The target is a DUF6894 domain-containing protein from an unclassified Methylobacterium.

Target sequence: MPRFYFDFQTDSLRLDDEEGFEWESLETGRREALRTLGEIAKEALSKGNEQTLNASIRDVDGRVAYTATVTVTGTWHQASIEPVSRPRERG

Starting antibody Fv, numbered sequentially along each chain: VH: EVQLLESGGGLVQPGGSLRLSCAASGLKFELYGMTWVRQAPGKGLEWVSGISRLGTFAYYADSVKGRFTISRDNSKNTLYLQMNSLRAEDTAVYYCAKTMLIFYSPSYWGQGTLVTVSS VL: DIQMTQSPSSLSASVGDRVTITCRSSQGIEYYLAWYQQKPEKAPQSLIYAAHNLRSGVPSRFSGSGSGTDFTLTISNLQPEDFATYYCQQDLSYPGTFGGGTKVEIK

Co-folded model of the target and the binder:
Amino acid sequence: MPRFYFDFQTDSLRLDDEEGFEWESLETGRREALRTLGEIAKEALSKGNEQTLNASIRDVDGRVAYTATVTVTGTWHQASIEPVSRPRERG
Amino acid sequence: EVQLLESGGGLVQPGGSLRLSCAASGLKFELYGMTWVRQAPGKGLEWVSGISRLGTFAYYADSVKGRFTISRDNSKNTLYLQMNSLRAEDTAVYYCAKTMLIFYSPSYWGQGTLVTVSS
Amino acid sequence: DIQMTQSPSSLSASVGDRVTITCRSSQGIEYYLAWYQQKPEKAPQSLIYAAHNLRSGVPSRFSGSGSGTDFTLTISNLQPEDFATYYCQQDLSYPGTFGGGTKVEIK
């Protein structure tokens, strides 16, 4: 079973897998990378203004076999935005 | 070398409170989830609580929900467990553990601290 | 909660024996299964993660197998230091429930 290593990066944080995992296939590894990327994204986006999160899978030689990116782009609609010091207008 | 050192255990009366601490060294603490696992005397392991790497999400066994609060201070490399409304069945050795990067399971364990709840 | 049933609860064996411990989950957990060793009055130590992956420094006489609901820890050529209690744990979802443990004793 080949061993792969998972690395994750957000705008503010880097997580390098030093232990690795032996997977039956690269597809299983891709699924776990995406699952873990989702878990990291859930927390990172809730805590700050992270907009880009990356996952990569490397083999024992350091070659990258897979990468994935989550990007969040948000847009405020002008009518719904109020200064923090002013209450929202009712209805 | 990773080290996790629990403290704060002791003897307490039912209904009392204790705060456990787990000091971590030899790792980038903020990269890992943390967990508390307990073991009553002569019994097996019981998962108690877990916390995400940044402290945003906390999870509890049904037996401790509403009474225990897990927290972490990443600037101090320290994990906490606030235990309120303690009961006799909470008597156990409490272990802190770091999770793996990918999985929720413990990869490194502390030595444990004993909590005894009795009249 | 996912229930984990471990068997046997205890066994007696001699140095050099091959022992097998089983762990069964109440629902499918794919490969999200870990094994731990605990010696008397010591903290548990991680042996295996993701059903079959040995932690760094764990002797190769330990092996894990299985997927889905049925899992096995095998110790080949049992050594004096292997007399301990072994636990499985699922880590598919919270709460990460443990099996009841298997005590391996010297015959």

All structures and binding outcomes here are computed predictions, not measurements.

## Variant 1

Is the effect of heavy L54T + light S56G on predicted affinity positive, negative, or null?

Prediction: Negative, so the starting design remains the incumbent. In CDR-H2, heavy T54 still lies against target E43 and K47 and adds a hydrogen bond to E43, but heavy G55 and T56 lose theirs. Light position 56 only grazes target E19 either way, so the disturbed heavy loop is the likelier cause.

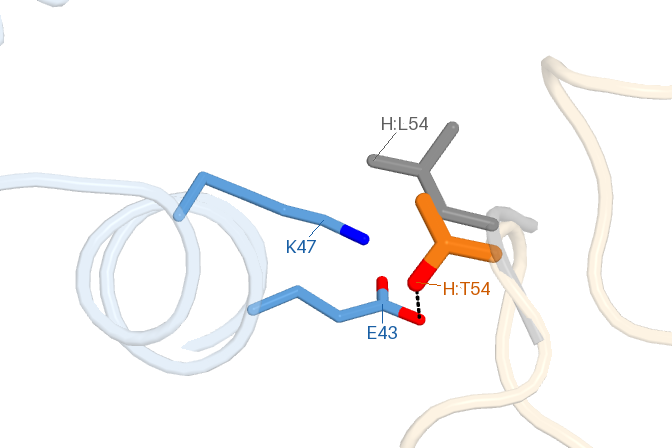
Heavy L54T beside target E43 and K47, with the old side chain gray, the new one orange and target residues blue. Dashes in these pictures mark polar contacts in a single prediction; the text counts only contacts that most of the models share.

## Variant 2

Is light Y32F an upgrade over the incumbent for modelled binding?

Prediction: No, it's a downgrade. Phenylalanine at this CDR-L1 position still rests against target E32 but lacks the hydroxyl that hydrogen-bonds to it. Heavy I102 also loses contact with target F8. The acidic target side chain appears to need a donor here.

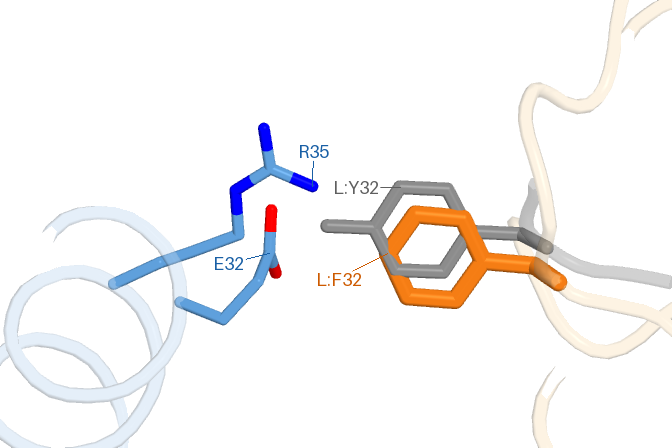
Light Y32F with target E32 and R35.

## Variant 3

If heavy F57Y is made, does predicted binding suffer?

Prediction: No, it holds steady, and the incumbent stays. Either ring in CDR-H2 lies against target K42 and E43, so the added hydroxyl seems to offer little. Elsewhere, light N53 gains contact with target F21.

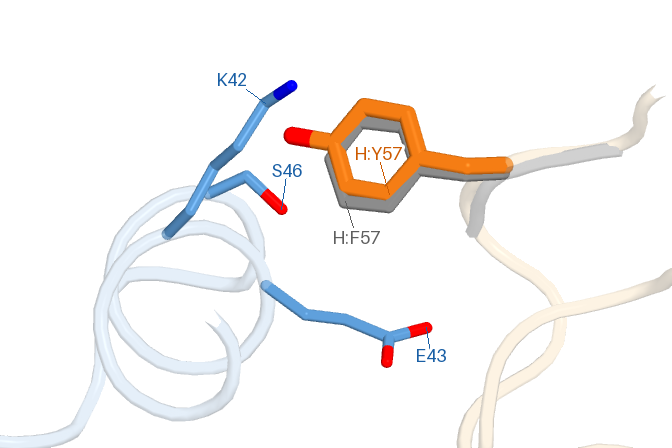
Heavy F57Y with target K42, E43 and S46.

## Variant 4

Is the heavy R53M + T56S version expected to bind better than the incumbent?

Prediction: No, they're on par, and neither replacement is kept. Heavy R53 only brushes target I40 and E43, whereas methionine packs against I40 and bonds to E43 through its backbone. Heavy S56 preserves threonine's contacts with target E43. Heavy Y104 loses its hydrogen bond to target E39.

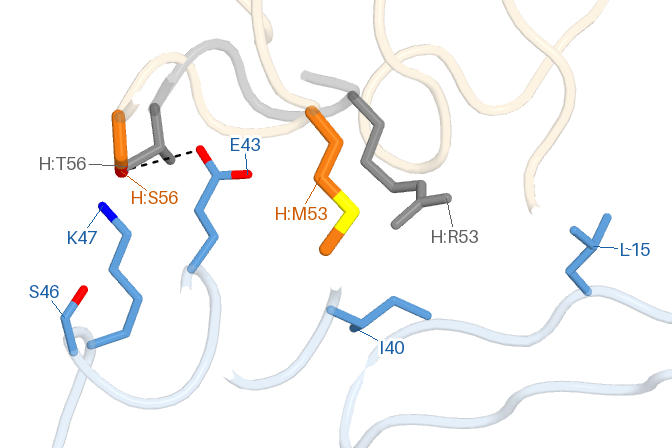
Heavy R53M + T56S with target L15, I40, E43, S46 and K47.

## Variant 5

Is the effect of light R55V on computed affinity positive, negative, or null?

Prediction: Null, so arginine stays. Valine gives up the CDR-L2 salt bridge to target E19, and light Y49 stops packing against that glutamate. This charge pair on a target loop apparently contributes little.

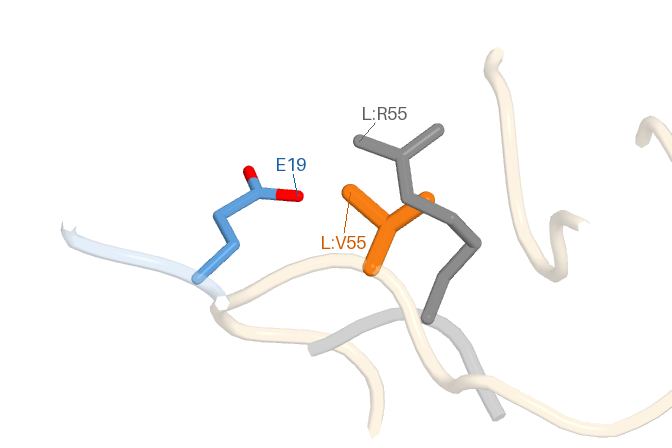
Light R55V with target E19.

## Variant 6

Is heavy T56V an upgrade over the incumbent for predicted binding?

Prediction: Yes, it's an upgrade and becomes the incumbent. Valine has a methyl in place of threonine's hydroxyl. It loses the side-chain hydrogen bond to target E43, keeps the backbone bond and packing, and now reaches target K47. Nonpolar contact with the carbon stems of these charged residues may outweigh both the missing bond and the contact heavy I102 loses with target F8.

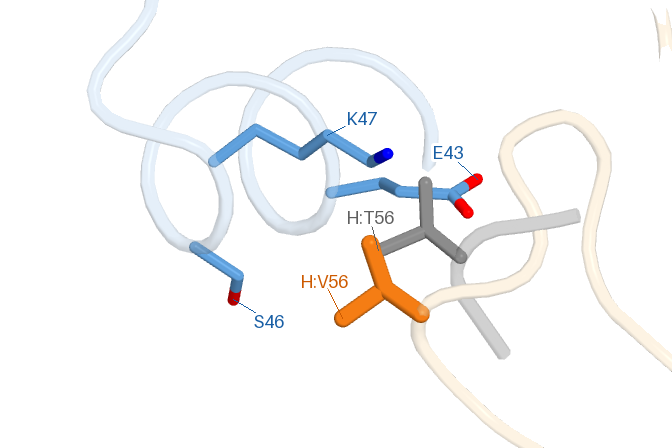
Heavy T56V with target E43, S46 and K47.

## Variant 7

If heavy Y32W + L54Y is introduced, does modelled binding suffer?

Prediction: Yes, it suffers, and the pair is dropped. In CDR-H1, heavy W32 packs against target L15, which tyrosine hardly reaches. Heavy Y54 retains leucine's contacts with target E43 and K47. The contacts do not explain the decline.

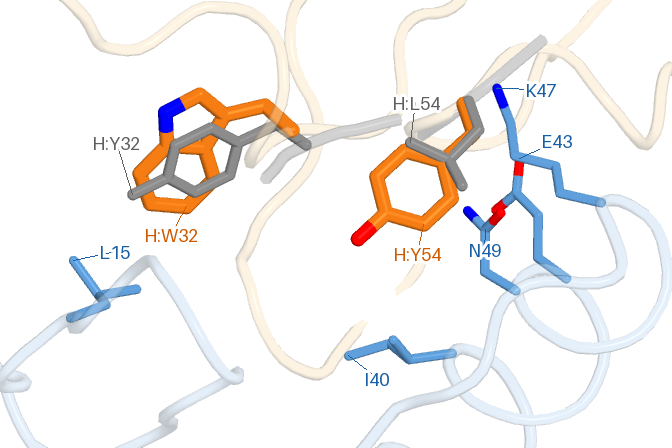
Heavy Y32W + L54Y with target L15, I40, E43, K47 and N49.

## Variant 8

Is the version with heavy F57L + light Y31V + light Y49H a better predicted binder than the incumbent?

Prediction: No, it's a far poorer one. Light V31 loses tyrosine's packing on the target helix and its hydrogen bonds to target R31 and E32. Light H49, in the framework, lets go of target E19, G20 and F21. Heavy L57 keeps target K42 but loses E43. Small packing gains elsewhere do not compensate, and no single replacement can be assigned the blame.

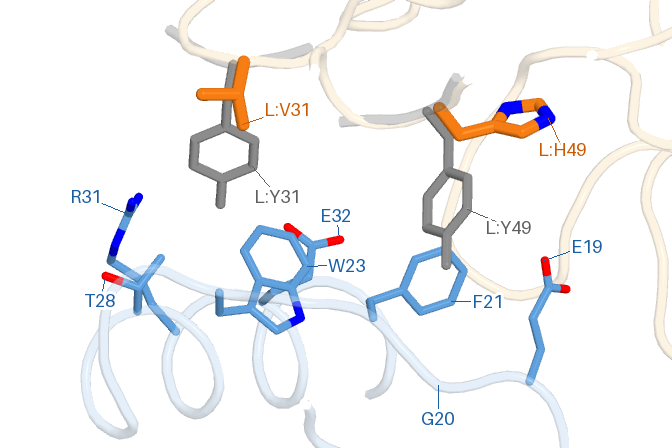
Light Y31V + Y49H with target E19, G20, F21, W23, T28, R31 and E32.

## Variant 9

Is the effect of heavy L31A + heavy I102M + light D91H on predicted affinity positive, negative, or null?

Prediction: Positive, and all three replacements join the incumbent. In CDR-H3, heavy I102 touches target F6 and F21, while methionine reaches target F6, F8, E32 and T36 and bonds through its backbone to target R35. Heavy A31 keeps target L15 but loses L13, and light position 91 makes no lasting contact either way. Flexible methionine plausibly fits better between strand and helix, though its effect is not isolated.

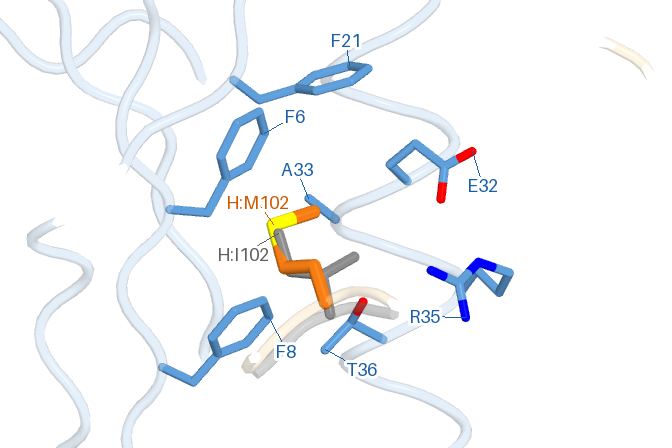
Heavy I102M with target F6, F8, F21, E32, A33, R35 and T36.

## Variant 10

Is light Y32H + N53V an upgrade over the incumbent for computed binding?

Prediction: No, it's a sideways move and is not kept. Light H32 loses packing against target E32 but retains the hydrogen bond, the reverse of phenylalanine, suggesting that the bond matters more. Light V53 still touches target E22 without bonding to its backbone, and light Y49 loses its bond to target G20. Extra packing by heavy L101 and F103 may compensate.

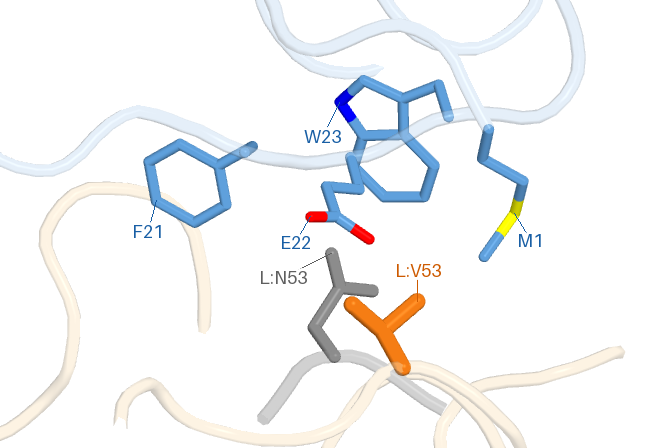
Light N53V with target M1, F21, E22 and W23.

## Variant 11

If heavy V56L + light Y31L is introduced, does predicted binding suffer?

Prediction: Yes, it suffers, so the incumbent stands. Heavy L56 loses valine's contact with target K47. Light L31 retains only target W23 and cannot supply tyrosine's hydrogen bonds to target R31 and E32. The salt bridge from light E30 to target R31 also disappears. Either replacement could be responsible.

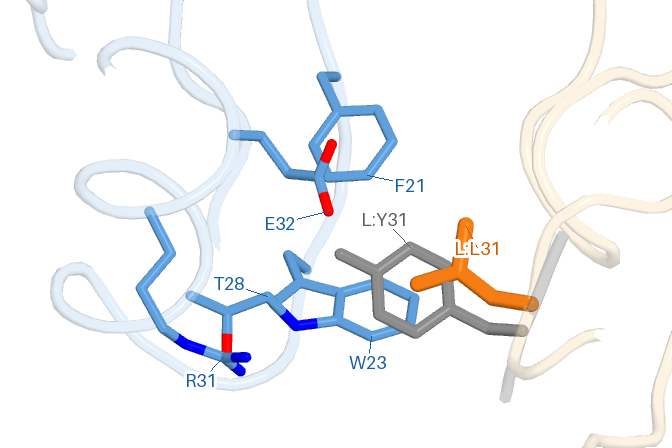
Light Y31L with target F21, W23, T28, R31 and E32.

## Variant 12

Is the heavy K28T version expected to bind better than the incumbent?

Prediction: No, they're on par, and lysine stays. In CDR-H1, heavy K28 hydrogen-bonds to the backbone of target R14, whereas threonine merely skims target L13. That bond may be dispensable, or offset by a new one between light Y49 and target R3.

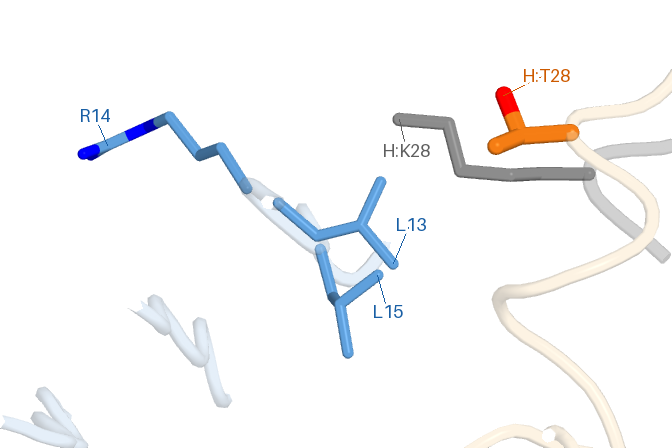
Heavy K28T with target L13, R14 and L15.

## Variant 13

Is the effect of heavy E30N + heavy G55L + light Y32F on modelled affinity positive, negative, or null?

Prediction: Strongly negative. Light F32 again loses the hydrogen bond to target E32, and heavy N30 loosens contact with target L13. Heavy positions 55 and 56 lose their backbone bonds to target E43, while heavy L54 and V56 leave target K47. Glycine may permit a loop shape that leucine cannot, compounding the cost already seen for light Y32F.

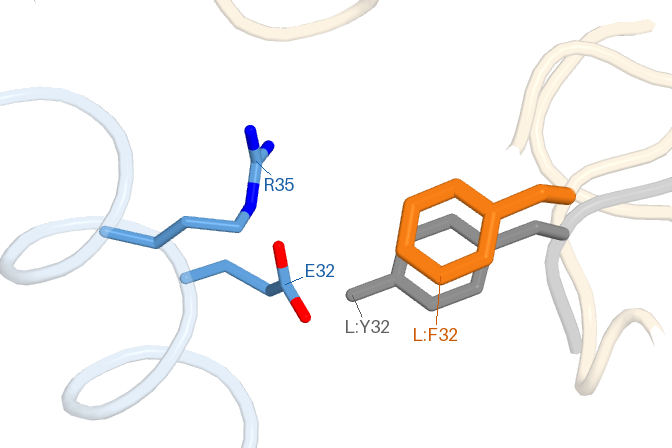
Light Y32F with target E32 and R35.

## Variant 14

Is heavy L54R + heavy F57Y + light Y31F an upgrade for predicted binding?

Prediction: No, it's a downgrade from the incumbent. Light F31 trades target W23 for F21 and loses the hydrogen bonds to target R31 and E32. Both heavy replacements preserve their own contacts, although heavy V56 loses target K47. Since heavy F57Y alone is neutral in an earlier background, suspicion falls on the missing hydroxyl or on placing arginine near a target lysine.

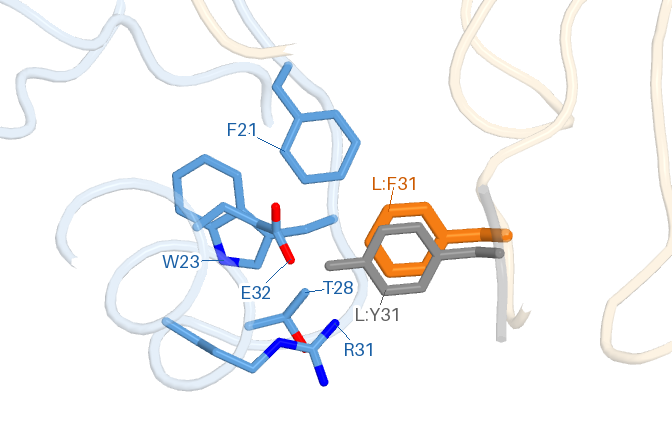
Light Y31F with target F21, W23, T28, R31 and E32.

## Variant 15

If heavy Y104Q + light N53A + light L54F is introduced, does computed binding suffer?

Prediction: No, it holds steady, and the incumbent is unchanged. Heavy Q104 loses target E39, light A53 largely releases target E22, and light F54 makes only glancing contacts. Light E30 and Y31 also lose their bonds to target R31, but light Y31 keeps its bond to target E32. The lost contacts seem secondary, though new packing of heavy F103 against target E32 may help.

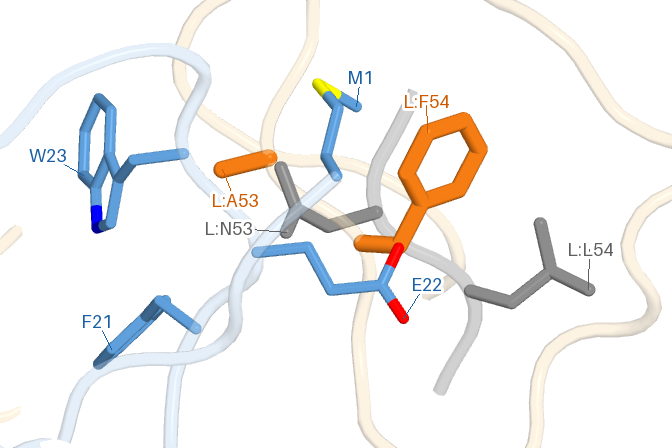
Light N53A + L54F with target M1, F21, E22 and W23.

## Variant 16

Is the heavy F57D + light Y49E version a better predicted binder than the incumbent?

Prediction: Yes, it's the better one, and both replacements are kept. Heavy D57 exchanges ring packing against target K42 and E43 for a salt bridge with K42. Light E49 still touches target F21 but no longer bonds to the backbone of target G20. Heavy R53, heavy F103 and light R55 gain packing, while heavy Y104 loses its bond to target E39. The new charge pair is a plausible cause, but neither replacement is tested alone.

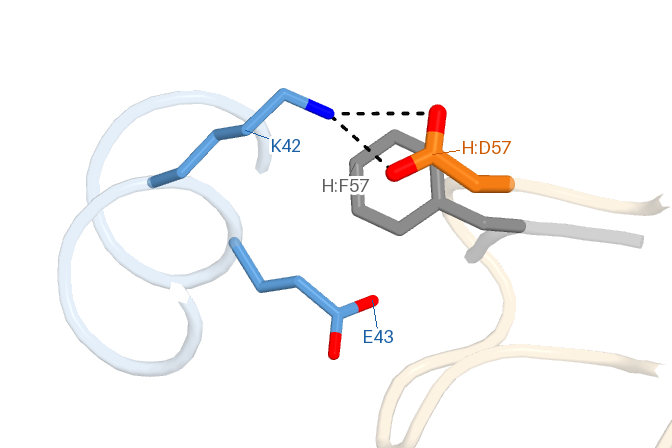
Heavy F57D with target K42 and E43.

## What the predictions favor

The best design overall is variant 16, which carries heavy L31A + T56V + F57D + I102M and light Y49E + D91H. It is predicted to bind far better than the starting design, and its interface is modelled with confidence.

Final sequence: VH: EVQLLESGGGLVQPGGSLRLSCAASGLKFEAYGMTWVRQAPGKGLEWVSGISRLGVDAYYADSVKGRFTISRDNSKNTLYLQMNSLRAEDTAVYYCAKTMLMFYSPSYWGQGTLVTVSS VL: DIQMTQSPSSLSASVGDRVTITCRSSQGIEYYLAWYQQKPEKAPQSLIEAAHNLRSGVPSRFSGSGSGTDFTLTISNLQPEDFATYYCQQHLSYPGTFGGGTKVEIK

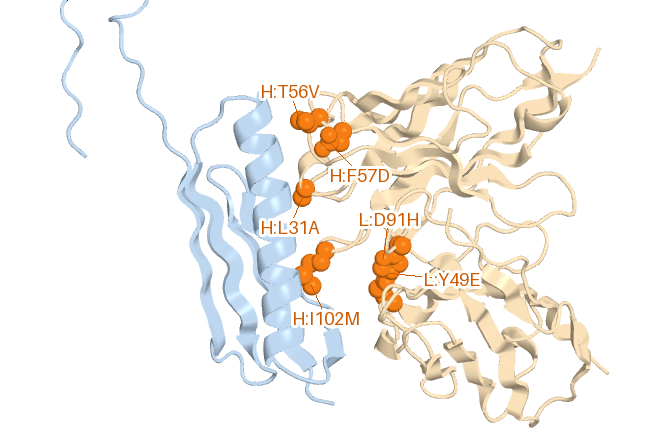
The whole final complex, with the target pale blue, the binder pale orange and side chains that differ from the start as orange spheres.

The predictions favor a hydrophobic CDR-H3, with heavy M100, L101, M102 and F103 covering target F6, F8, L15, F21 and W23. Beside it, they favor hydrogen-bond donors facing target E32: tyrosine at light 31, and tyrosine or histidine at light 32.

Along target K42, E43 and K47, they favor a CDR-H2 that keeps its backbone bonds to E43, with leucine at heavy 54, glycine at 55, valine at 56 and aspartate at 57. Only the valine's benefit is isolated; the support for the others, and for heavy M102, comes from combined replacements.

The changes to avoid are nonpolar side chains at light 31 or 32 and, more tentatively, replacements of heavy L54 or G55. The polar contacts of heavy K28, heavy Y104, light N53 and light R55 can be lost with little change in predicted binding.